Researcher: The target is a methyltransferase from Pinibacter.

Target sequence: MMNDKLSLEIIEFGNTSIKLYVPGYGYVKQKYEESKLNAAGAHFPYWAKIWPAAIGMCNFINAHSSLITGKKVLELAAGLGLPSLLAAAYAAEVCCSDYLQDAIDVIDRSIAINEYNNIYTQLLNWHHLPDSLQADILLMSDVNYDEEEFAVLYKVIERFIAGGTTIILSTPQRLMAKSFIGKLMPWVAHQEEMEINVPEKTFVSIFVLRKKKKDKV

Starting binder: DLDFLARLFRDFLREYRRRVRRDGGDEEKREFNREFFSYGLELFLSLFFRYLRELNGDERVIRRRVN

Modeller: Every structure and binding outcome here is computed rather than measured.

Researcher: What does F4Y/E35V/I62A do to the binder?

Modeller: Predicted affinity falls sharply. Originally, helical F4 nestles against target Y25, V28, K29 and Y32, E35 touches target R174 and L175, and I62 pairs with the target's strand. The mutant cannot be placed reliably, so the cause is unclear. The starting design remains the reference.

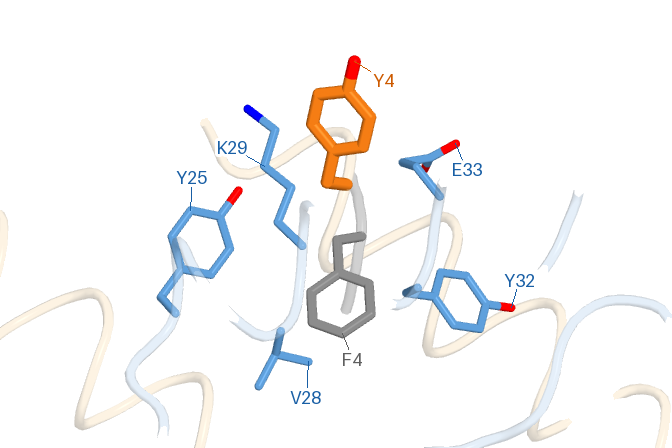
F4Y beside target Y25, V28, K29 and Y32, with old side chains gray, new ones orange and target residues blue. In every panel, a dashed line is a polar contact in that particular model; the text follows the consensus of the predictions, so the two can differ.

Researcher: And D1N/F4R/F12L?

Modeller: It is predicted to bind far worse, again without a trustworthy placement. In the reference, D1's backbone hydrogen-bonds to target Y25 and F12 touches target F44. Arginine at position 4 might suit the aromatic patch beside target K29 poorly, but that mutation isn't isolated.

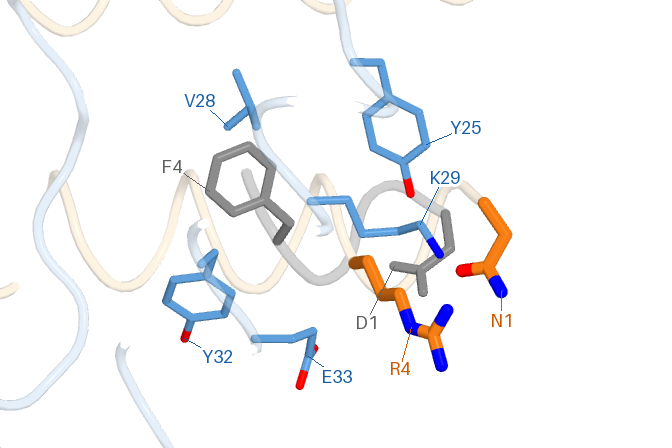
F4R and D1N near target Y25, K29 and Y32.

Researcher: What about L5V/R22V/I62V?

Modeller: This underperforms in silico. V5 still touches target Y25, and V62 keeps the strand pairing. V22, however, gives up a salt bridge to target E148, a plausible cost, and binder F32 loses target Y145 and L175.

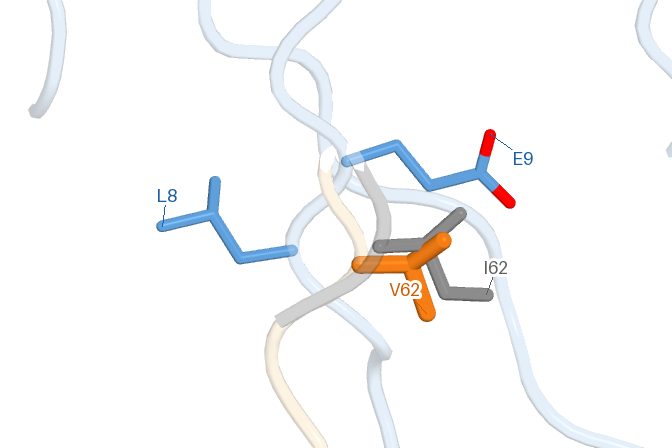
I62V beside target L8 and E9.

Researcher: How does R7E/E31R/R64Y fare?

Modeller: Predicted affinity rises, making this the reference. R7 bridged to target E33 but sat near positive K29, whereas E7 bridges to target K36. In the second helix, R31 hydrogen-bonds to the target backbone at R174 and M176, where E31 had no lasting contact. Y64 keeps the strand pairing, trades a salt bridge with target E9 for a hydrogen bond, and lays its ring against target I11 and V198. Any of these could contribute.

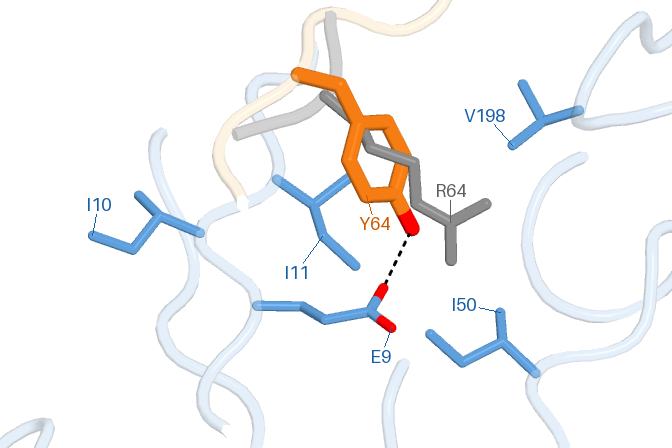
R64Y among target E9, I11 and V198.

Researcher: What happens with L5V/I62S/Y64V?

Modeller: It is predicted to bind more weakly. V5 retains target Y25, but S62 and V64 only graze the target strand at L8, I10 and E12. Losing backbone pairing and the tyrosine's packing probably loosens this edge.

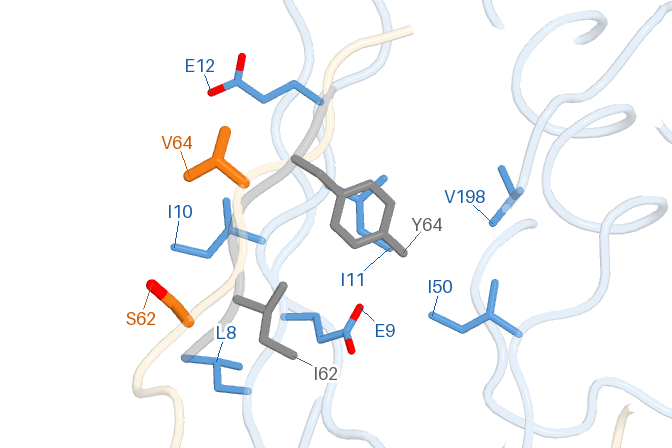
Y64V and I62S along target L8 to E12.

Researcher: And F36W/E42D/L43R?

Modeller: These mutations are expected to hurt badly, and no dependable complex emerges. In the reference's second helix, F36 touches target Y46, E42 bridges to target R174, and L43 sits among target F44, P45, K49 and W51. Burying a positive charge there could be costly, though that is only an inference.

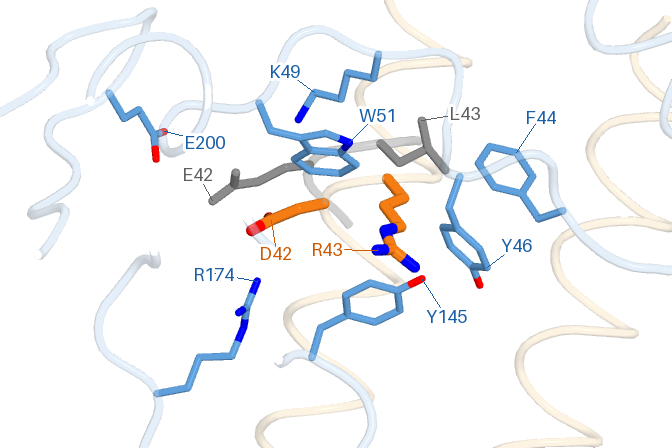
L43R and E42D near target F44, K49, W51 and R174.

Researcher: What comes of F12N/Y39H/R65I?

Modeller: It outperforms in silico and becomes the reference. N12 still touches target F44. The smaller H39 drops the hydrogen bond to target D142 but keeps target W51 and L175 and adds Y46. I65 gives up a salt bridge to target E12. Binder F36 and E42 gain target Y145 and W51 respectively, so the helix may seat better, although the contacts don't single out a cause.

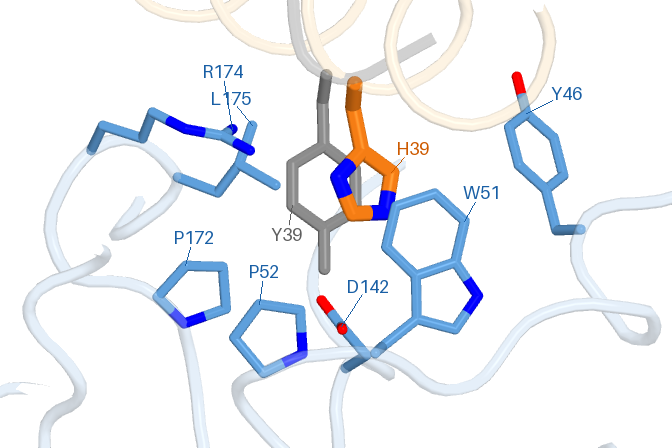
Y39H among target Y46, W51, D142 and L175.

Researcher: What about L5F/E54Q/I65P?

Modeller: Predicted affinity falls. F5 keeps target Y25, but Q54 loses glutamate's hydrogen bond to that residue's backbone and merely brushes the area. A neutral amide may be a weaker partner there. P65 loses an already faint contact, and proline could also strain the binder's strand.

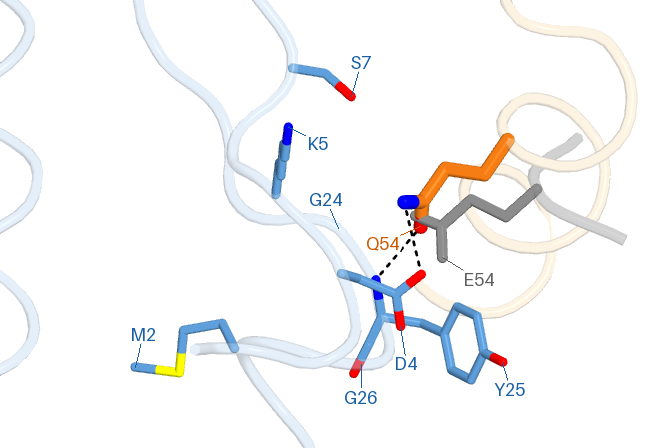
E54Q near target G24, Y25 and G26.

Researcher: And N12L/D23Y/R63W?

Modeller: The design is predicted to bind worse. L12 touches target F44 as asparagine did, and Y23 replaces a like-charge approach to target E147 with a hydrogen bond to E148. W63, though, abandons target I10 and the salt bridge to E12, which may outweigh that gain.

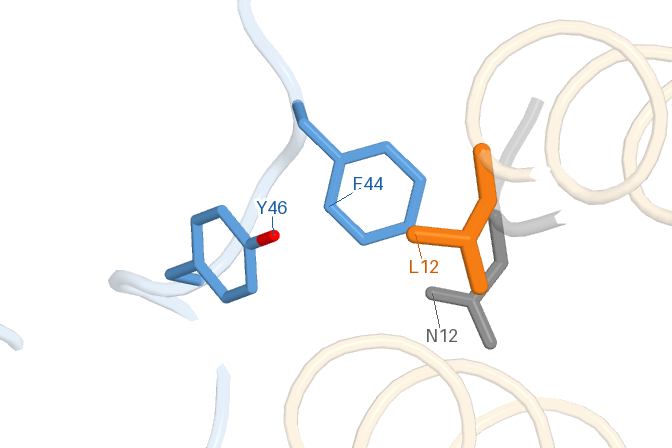
N12L beside target F44 and Y46.

Researcher: How does D11E/R19I/V61I do?

Modeller: It is expected to hurt. The longer E11 keeps its hydrogen bond to target Y32 but loses the bridge to K36. I19 cannot reproduce arginine's bonds to target D146 and the Y145 backbone, and I61 retains target I10 but not L8. The first helix's lost charge pairs are plausible causes.

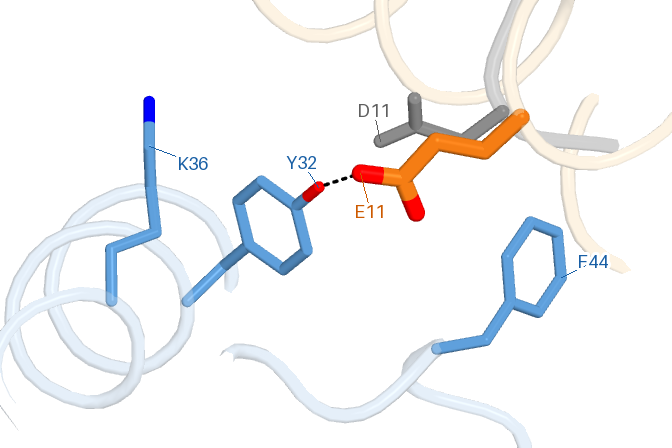
D11E near target Y32, K36 and F44.

Researcher: What does E35H/H39I/R50W give?

Modeller: Predicted affinity drops steeply. H35 keeps target R174 and adds L175, while I39 touches the same residues as histidine. W50 spreads over target S7 and V22 to Y25 but loses arginine's hydrogen bonds to the P23 and A48 backbone. Extra packing may not repay those bonds.

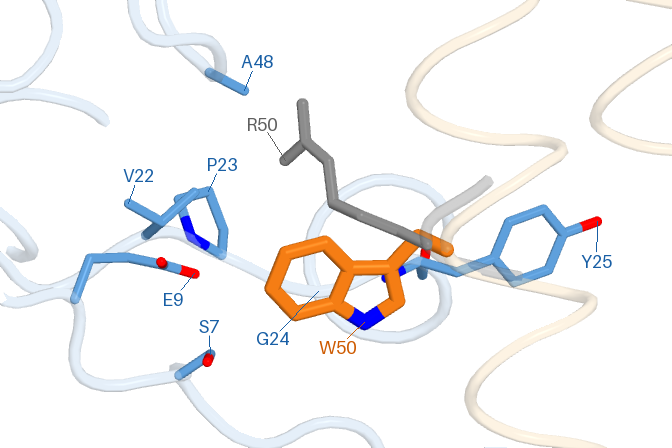
R50W near target P23, G24, Y25 and A48.

Researcher: And R31E/F32R/E35Q?

Modeller: Predicted affinity is about level, so the reference stays. E31 loses arginine's bonds to the target backbone, but Q35 now bonds there at R174. R32 gives up target Y145 and L175, keeps F150 and A177, and gains a salt bridge to E147 and a hydrogen bond to S179. The gains and losses seem to cancel.

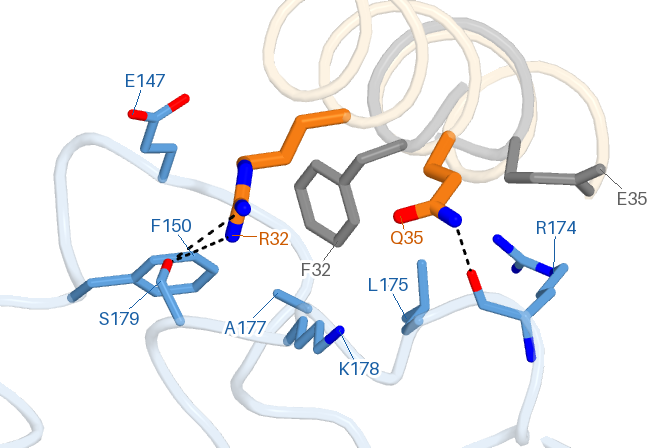
F32R and E35Q near target E147, F150, R174 and S179.

Researcher: What about F4I/R18F/Y64R?

Modeller: It is predicted to bind much more weakly. I4 loses target V28 and reaches E33 instead, while F18 forfeits a salt bridge to target E148. R64 keeps the strand pairing and bridges to target E9, but no longer reaches V198. The cost may be spread across these sites.

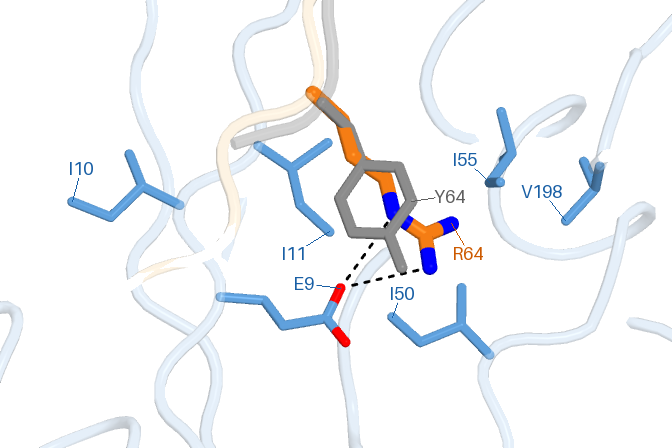
Y64R among target E9, I11 and V198.

Researcher: And L2M/F4Y/L43F?

Modeller: This underperforms heavily in silico. M2 loses a marginal contact with target Y25, and Y4 loses target V28. The bulkier F43 reaches V28 but leaves target F44. Binder L8 also loses target P45, and D11 its bridge to target K36, suggesting that the first helix is displaced.

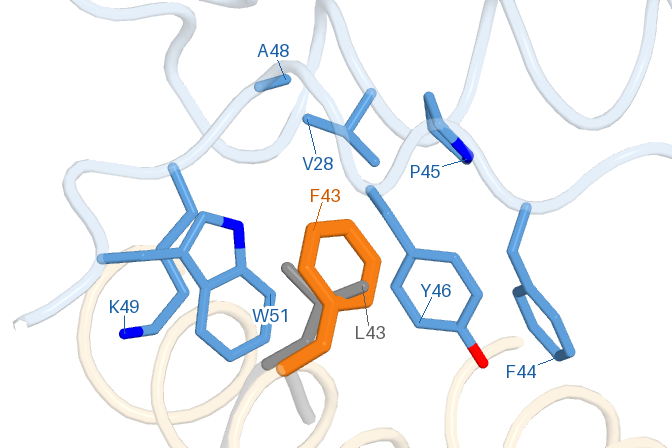
L43F among target V28, F44, P45 and W51.

Researcher: How does F4Y/F32Y/I65T fare?

Modeller: It is predicted to bind worse. Y4 keeps phenylalanine's partners this time, and T65 adds a hydrogen bond to target E12. Y32 loses target Y145, F150 and A177, touching only L175 and M176. Perhaps its hydroxyl fits that hydrophobic patch poorly and, unlike arginine, gains no charge pair in return.

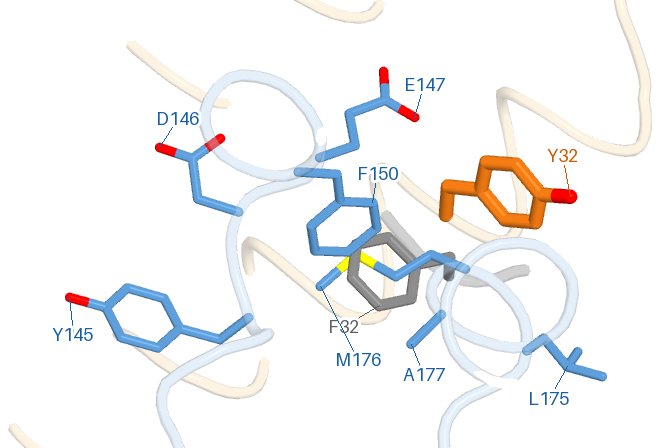
F32Y near target Y145, F150, L175 and A177.

Researcher: Which design is best overall?

Modeller: The one combining R7E/E31R/R64Y with F12N/Y39H/R65I. It is predicted to bind far more tightly than the start, with a confidently modelled interface.

Final binder: DLDFLAELFRDNLREYRRRVRRDGGDEEKRRFNREFFSHGLELFLSLFFRYLRELNGDERVIRYIVN

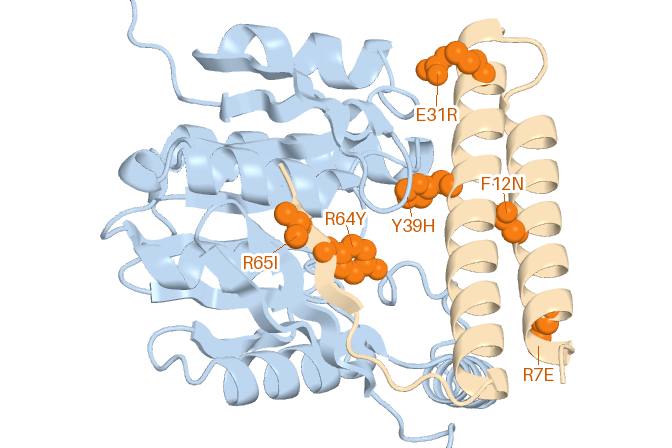
The final complex, with the target pale blue, the binder pale orange and side chains that differ from the start as orange spheres.

Researcher: What does this target want from a binder?

Modeller: The mutations came in groups, so single-position preferences are inferences. On the binder's first helix, the predictions favor F4 against the target's Y25 to Y32 patch, acidic E7 and D11 facing target K36, and arginines at 18, 19 and 22 facing acidic target D146 to E148.

On the second helix, they favor leucine at 43 and a compact ring at 39, both against target W51. R31, R50 and E54 supply hydrogen bonds to the target backbone. Position 32 suits phenylalanine, though arginine is tolerated alongside other changes.

The binder's strand should stay paired with target I10 and E12, with R63 for a salt bridge and Y64 covering target I11 and V198. The predictions argue against charge or extra bulk at 43, replacing F4, small side chains at 62 and 64, and trading polar anchors for hydrophobic bulk.